The target was a protein designated Regulator, of which the sequence shown may be a single domain.

Target sequence: MARILIADDDPDYLDAFIGGMTALGHEVEGVLTGVEAVDRVGETSFDVVFLDVVMKGGGAISLLHEIRKTHPDLPIIVISGRTELIDSPVFREGMGFSQARIRKTASLSQMNSLVQSILG

Starting 79-residue minibinder: SAKAIIKRVDDRIAEAAKLDPSLTEKRERIGDIAEFLFKLTNKRAFEVLKAKLEEIGFVDSVEPGGTYLIYFIVDLNPQ

This is the structural model for those sequences.
């Protein structure tokens, strides 16, 4: 299955995401901040990273750019509780290279389908 | 009000533009959210604008090679 990192400052969402994706057979790690996300990506191999658009201490745009410096091919999925933001031209220009975006309200099945699609 | 919040943002932009005439912006209103993307080439202007926008909303910023980007979101109807 996949080794997944998720960065989100909502601990209840992290718990739900970890529980659901682990039940599907993935290895899942959650962090509450962008600093922790960068540290963990530098310390171990992940198959995919989920990044929240808005987080204390930095959001998806800064984290994507930081991770791309050292891991240019690591798949990143941007998540948002505000569905209108993920398709905004302004946000997309700020991201530069984001390939995948998904709503936090997406079903576990939709999240898993996206992970499976990325892993090919 | 939304007008008052946008005026505060515009005042902050104008201040930074005095330090960096190359400053560009794109903005979009999405319901009660206004989002902005700023590009600057002057580090001082970037630091001033970033700090002043952090007072009134969410800022996400990067400094890729001689340019500075600020992504900014503000709630136009804070409750």
């Amino acid at each position: 299955m996949a080794r997944i990192l998720i960065a989100d400052d909502d601990p209840d969402y992290l718990d739900a995401f970890i529980g659901g994706m682990t039940a599907l057979g993935h290895e899942v790690e959650g962090v509450l901040t962008g600093v922790e996300a960068v540290d963990r990506v530098g310390e171990t191999s992940f198959d995919v990273v989920f990044l929240d658009v808005v987080m204390k201490g930095g959001g998806a745009i800064s984290l994507l750019h930081e991770i791309r410096k050292t891991h240019p091919d690591l798949p990143i999925i941007v998540i948002s509780g505000r569905t209108e933001l993920i398709d905004s031209p302004v946000f997309r220009e700020g991201m530069g290279f984001s390939q995948a975006r998904i709503r936090k309200t997406a079903s576990l099945s939709q999240m898993n389908s996206l992970v499976q699609s990325i892993l090919g | 009000s939304a007008k008052a919040i946008i005026k505060r943002v515009d005042d902050r932009i104008a201040e930074a533009a005095k330090l960096d005439p190359s400053l560009t912006e794109k903005r979009e209103r999405i319901g009660d959210i206004a989002e902005f993307l700023f590009k600057l080439t002057n580090k001082r202007a970037f630091e001033v604008l970033k700090a002043k926008l952090e007072e009134i909303g969410f800022v996400d910023s990067v400094e890729p090679g001689g340019t500075y980007l600020i992504y900014f979101i503000v709630d136009l109807n804070p409750q």

The target site comprised the loop residues Val53 to Met55, Gly58 and Gly59, the helical stretch from Ala60 to His65, and a helix-and-loop region from Arg82 to Gly94. The binder faced it with four strands. All structures and binding outcomes described here were computed, not measured. Each candidate was built on the running best and compared with it, and substitutions always refer to the binder.

For V62K, predicted binding deteriorated sharply relative to the starting design. Val62, on the binder's third strand, had rested against target Ser62 and His65, whereas the lysine candidate could not be placed reliably. A long, charged side chain probably suited this spot poorly.

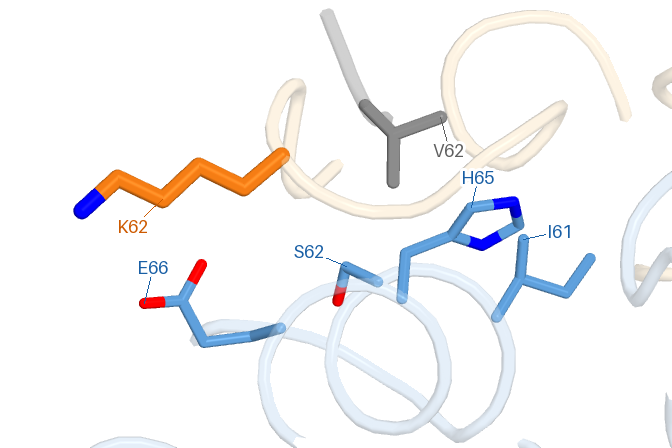
V62K laid onto the earlier design's pose near target Ile61, Ser62, His65 and Glu66, with the old side chain gray, the new one orange and target residues blue. In every panel, a dashed line is a polar contact in that particular model; the text follows the consensus of the predictions, so the two can differ.

When F58Y was made, predicted binding stayed about level. On the third strand, the tyrosine kept the phenylalanine's contact with target Val54, reached Met55 and hydrogen-bonded to the backbone of Met55 and Gly59. Binder Asp60 lost its bond to the target Ala60 backbone, possibly offsetting these additions.

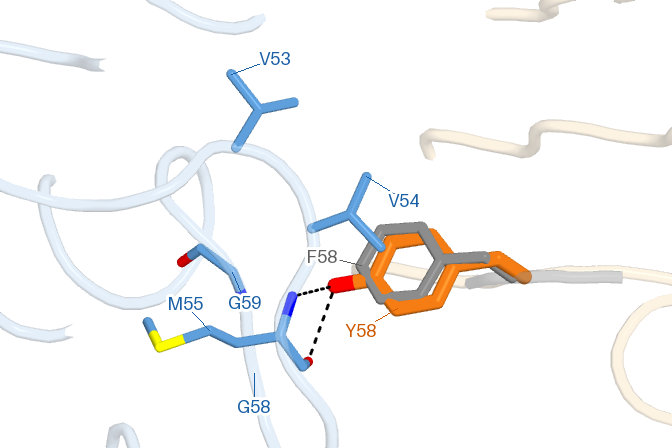
F58Y beside target Val53, Val54, Met55, Gly58 and Gly59.

E35Q, K39R and S61V were examined together, and the prediction was for little change. On the second strand, Gln35 retained the glutamate's contacts with target Ser88 and Val90 and added Leu85, while Arg39 lost the lysine's salt bridge to target Glu93. Binder position 61 remained peripheral. The substitutions were not retained.

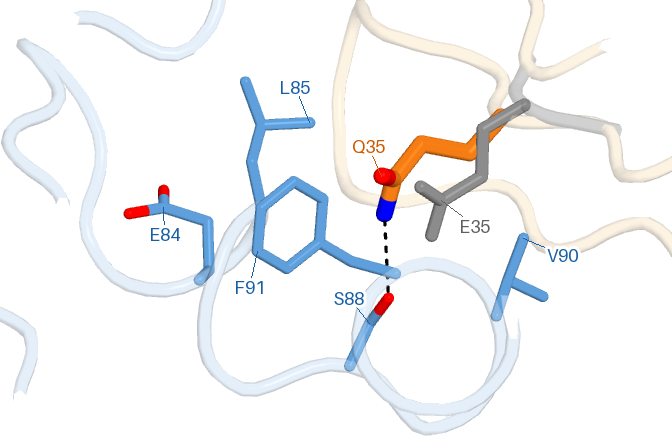
E35Q beside target Leu85, Ser88, Val90 and Phe91.

Mutant E35I showed enhanced predicted binding and became the running best. The isoleucine gave up the hydrogen bond to target Ser88 but settled against Leu85, Val90 and Phe91, a nonpolar patch that presumably preferred a hydrocarbon to a carboxylate. Binder Glu28 took over the bond to Ser88, although binder Leu37 lost contact with target Glu93 and Gly94.

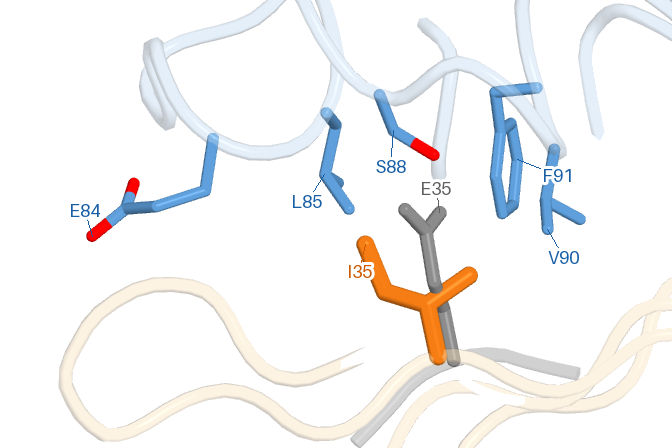
E35I beside target Leu85, Ser88, Val90 and Phe91.

The combination of I33L, D60Q and V62A was computed to worsen binding greatly. Binder Leu33 only grazed target Arg82 and Glu84, where the isoleucine had packed. Gln60 bonded to the target backbone at Val53 and from Gly59 to Ser62 but lost the aspartate's bond to the Ser62 side chain. Ala62 kept target His65 while losing Ile61 and Ser62. No substitution could be singled out as the cause.

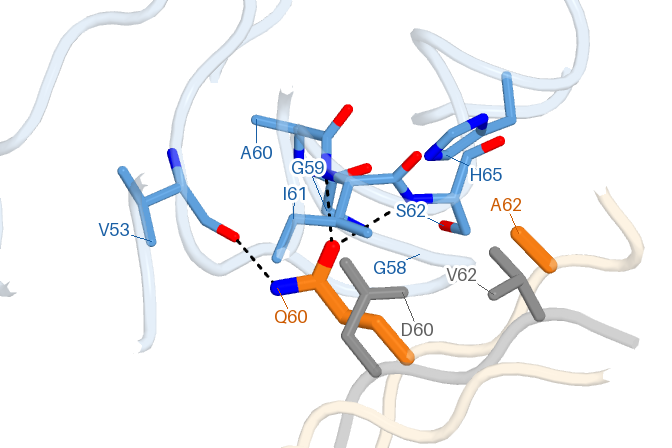
D60Q and V62A beside target Val53, Gly59, Ile61, Ser62 and His65.

For E47D, predicted binding persisted essentially unchanged. Neither acid, on the binder's second helix, made lasting contact with the target, and the running best stood.

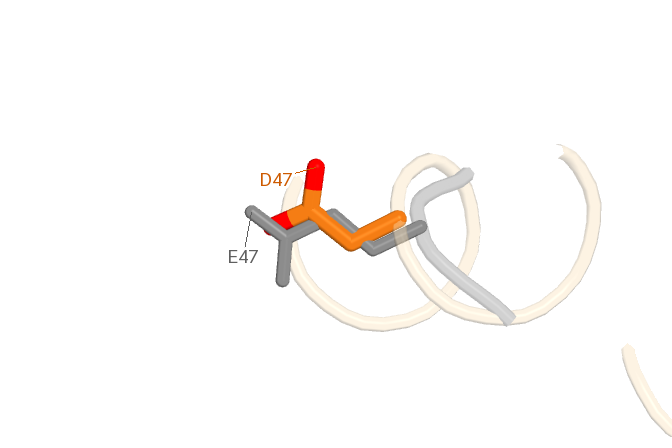
E47D, with no target residue close enough to be drawn.

When E28V was made, predicted binding went down. Glu28, on the binder's first strand, had lain against target Ser88 and Val90, hydrogen-bonding to the former and to the backbone of the latter. Valine, which has no polar group for such bonds, merely brushed Val90.

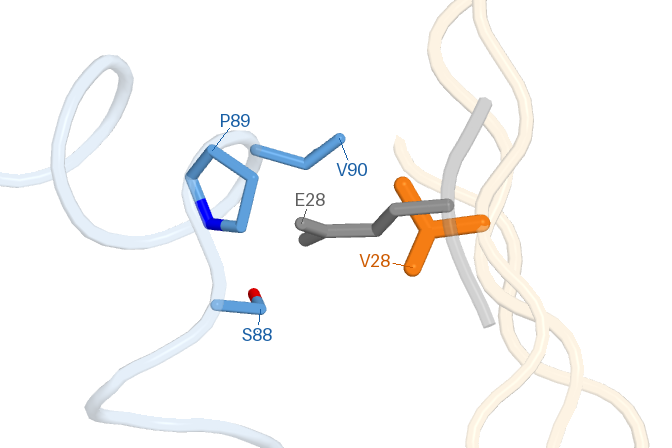
E28V beside target Ser88, Pro89 and Val90.

I33T, V62I and F72V were examined together, and the prediction was for stronger binding, so all were carried forward. On the second strand, Thr33 hydrogen-bonded to target Arg82 and Glu84, charged residues that the isoleucine had only leaned on. Binder Ile62 maintained the valine's contacts with target Ile61, Ser62 and His65, and position 72 stayed clear of the target. The polar pairing was a plausible contributor, but no substitution was tested alone.

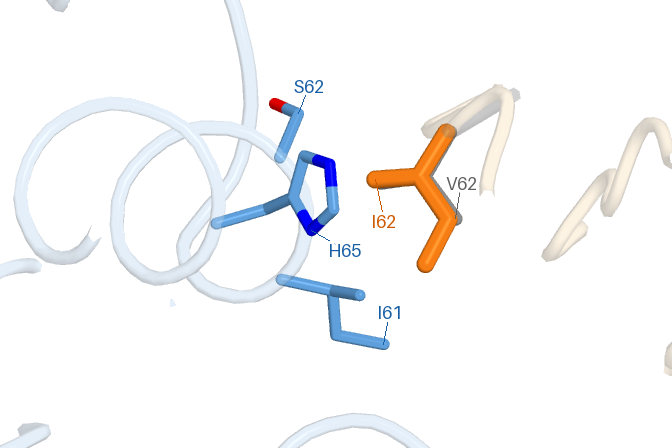
V62I beside target Ile61, Ser62 and His65.

Mutant E28D showed diminished predicted binding. The aspartate preserved the hydrogen bonds to target Ser88 and the Val90 backbone but no longer packed against Ser88, and binder Tyr71 lost contact with Val90. Together with the valine result, this suggested that the glutamate's reach mattered as well as its polarity.

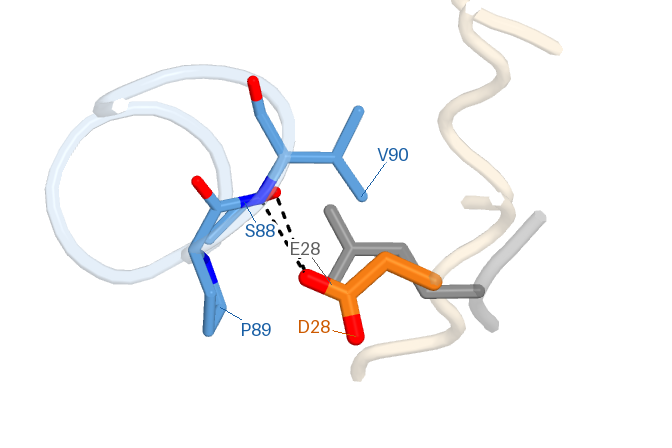
E28D beside target Ser88, Pro89 and Val90.

D60V was computed to worsen binding greatly, and the candidate had no dependable bound arrangement. Asp60, on the binder's third strand, had hydrogen-bonded to the backbone of target Gly59, Ile61 and Ser62 and to the Ser62 side chain. A carboxylate suits the exposed amides where a helix begins, and valine presumably left them without a partner.

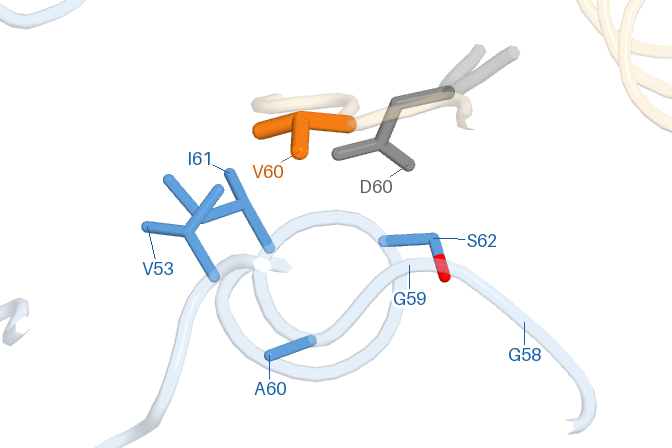
D60V beside target Gly59, Ala60, Ile61 and Ser62.

For S61L, predicted binding deteriorated. Both side chains at this third-strand position made only glancing contact with target Ser62, so the contacts did not explain the loss.

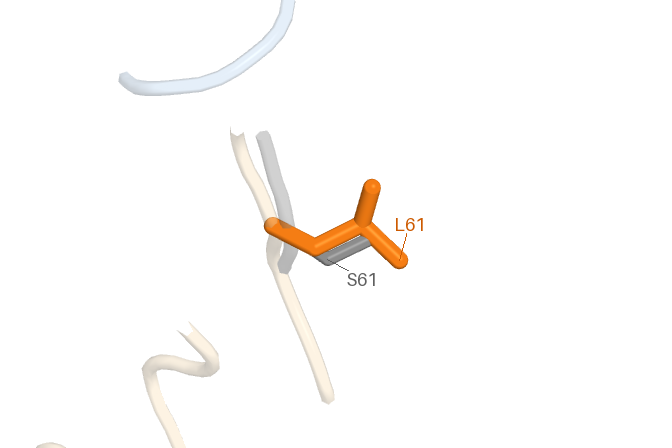
S61L, with no target residue close enough to be drawn.

When I73A was made, predicted binding went up, giving a new running best. On the fourth strand, the alanine still touched target Leu85 and Phe91, while binder Phe58 gained contact with Phe91 and binder Asp60 with target Ile61. The smaller side chain may have let its neighbors seat more closely, outweighing the hydrogen bonds lost from binder Glu28 to the target Val90 backbone and from binder Thr33 to target Arg82.

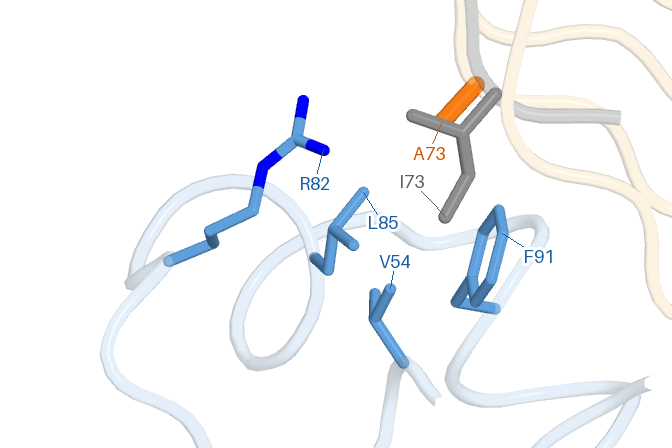
I73A beside target Val54, Arg82, Leu85 and Phe91.

E28L was examined next, and the prediction was for reduced binding. The leucine lay against target Pro89, abandoning the glutamate's bond to Ser88 and its contact with Val90, and binder Ala73 lost target Phe91. Length without a polar tip was apparently insufficient here.

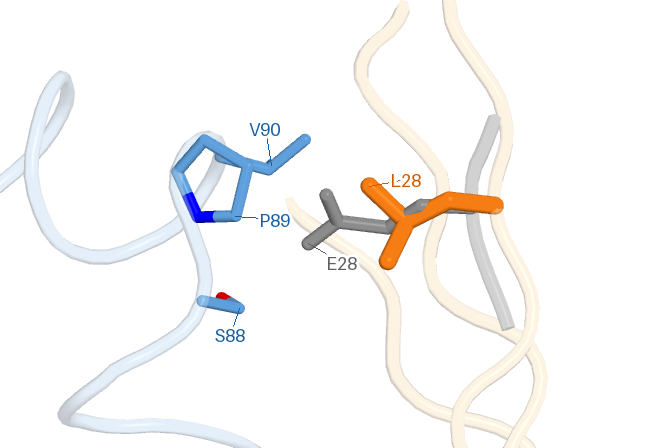
E28L beside target Ser88, Pro89 and Val90.

Mutant Y71L showed greatly diminished predicted binding. Tyr71, on the binder's fourth strand, had spanned target Ile61, Val90, Phe91 and Gly94, whereas leucine reached only Ile61 and Phe91. Binder Phe58 and Ala73 also lost Phe91, suggesting that the broad aromatic ring supported the surrounding nonpolar cluster.

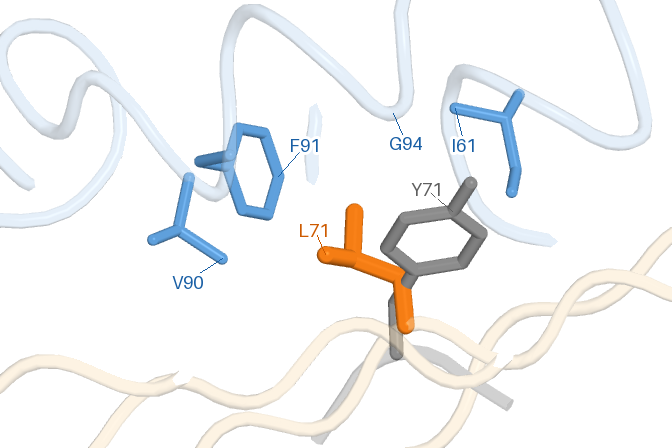
Y71L beside target Ile61, Val90, Phe91 and Gly94.

F58Y, revisited in the current running best, was computed to worsen binding. The tyrosine kept target Val54 and Phe91 and bonded to the backbone of Val53 and Gly59, but it lost Gly58, and binder Asp60 lost its packing against target Ile61. The hydroxyl, neutral in effect earlier, may have been harder to accommodate in the rearranged interface. In neither setting did its hydrogen bonds bring a predicted gain.

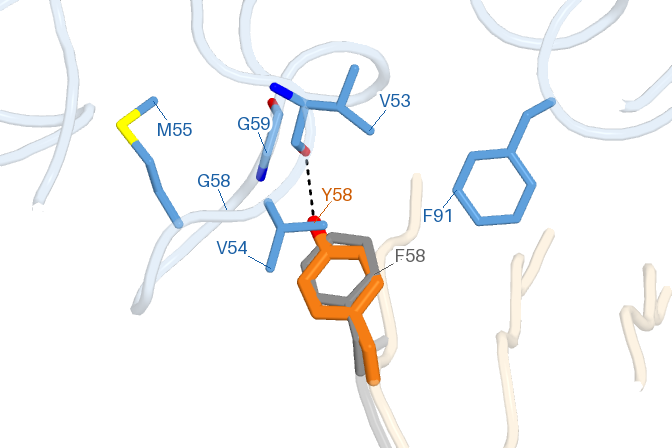
F58Y beside target Val53, Val54, Gly58, Gly59 and Phe91.

For I35H, F36L and I62L together, predicted binding deteriorated sharply, and no credible complex emerged. Binder Ile35 had covered target Leu85, Val90 and Phe91, binder Phe36 had skimmed Val90, and binder Ile62 had met target Ile61, Ser62 and His65. A polar histidine on the nonpolar patch or an altered shape at position 62 could have been responsible, but the effects were not separable.

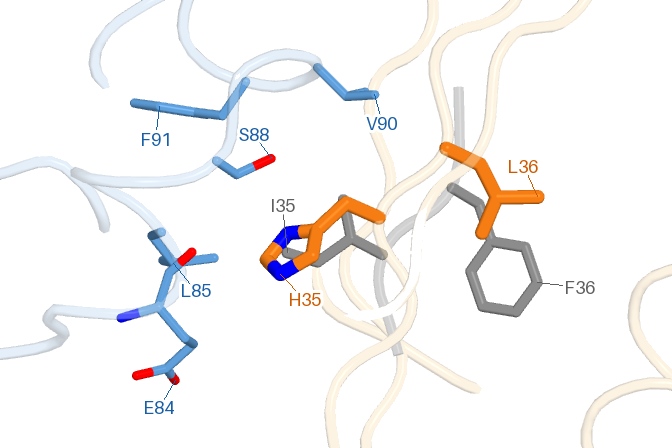
I35H and F36L beside target Leu85, Ser88, Val90 and Phe91.

When V72Y was made, predicted binding stayed about the same, and the valine was kept. Either side chain on this part of the fourth strand scarcely reached target Phe91, consistent with a position outside the main interface.

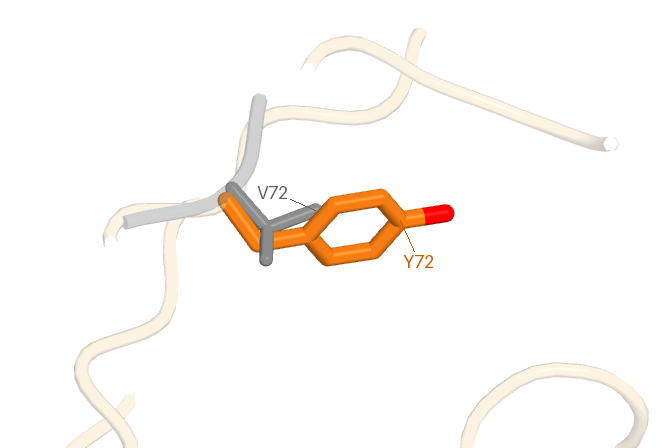
V72Y, with no target residue close enough to be drawn.

S61A was examined, and the prediction was for no appreciable effect, so the serine remained. Like serine, alanine only skirted target Ser62. Small side chains seemed tolerated here where leucine had not been, for reasons the contacts did not reveal.

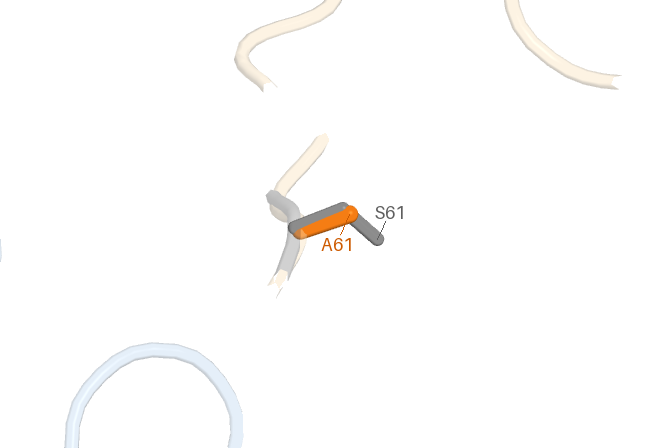
S61A, with no target residue close enough to be drawn.

The overall best design carried I33T, E35I, V62I, F72V and I73A. It was predicted to bind far better than the starting design, with a confidently modelled interface.

Final sequence: SAKAIIKRVDDRIAEAAKLDPSLTEKRERIGDTAIFLFKLTNKRAFEVLKAKLEEIGFVDSIEPGGTYLIYVAVDLNPQ

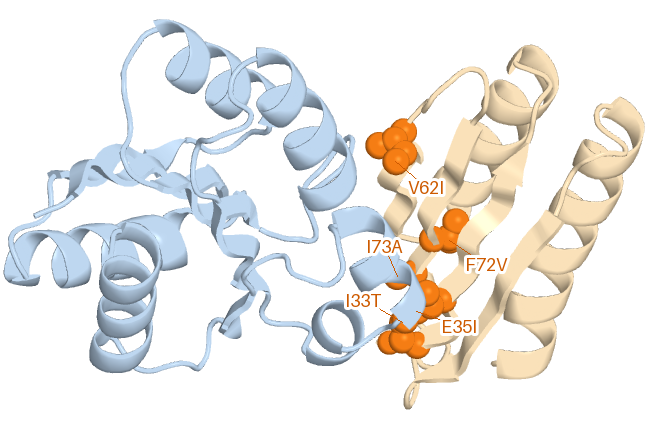
The whole final complex, with the target pale blue, the binder pale orange and the side chains that differ from the start as orange spheres.

Taken together, the predictions favored a nonpolar center bordered by specific polar contacts. Target Leu85, Val90 and Phe91 were best met by a hydrophobic binder residue at 35, such as isoleucine, with a small alanine at 73. The aromatic Tyr71 linked target Ile61 to the Val90 to Gly94 stretch, and Phe58 covered target Val54 and Phe91. At the start of the target helix following Gly59, the predictions favored binder Asp60 for hydrogen bonding, with a branched valine or isoleucine at 62 against target Ser62 and His65. At the rim, binder Glu28 was preferred opposite target Ser88. Binder Thr33 paired with target Glu84 and Lys26 with Glu93, although neither contribution was isolated.

The changes to avoid, according to the predictions, were lysine at binder position 62, valine at 60, leucine at 71 or 61, and a shorter or nonpolar side chain at 28. Tyrosine at 58 offered nothing over phenylalanine and could be detrimental, while the substitutions tested alone at 47 and 72 made little difference.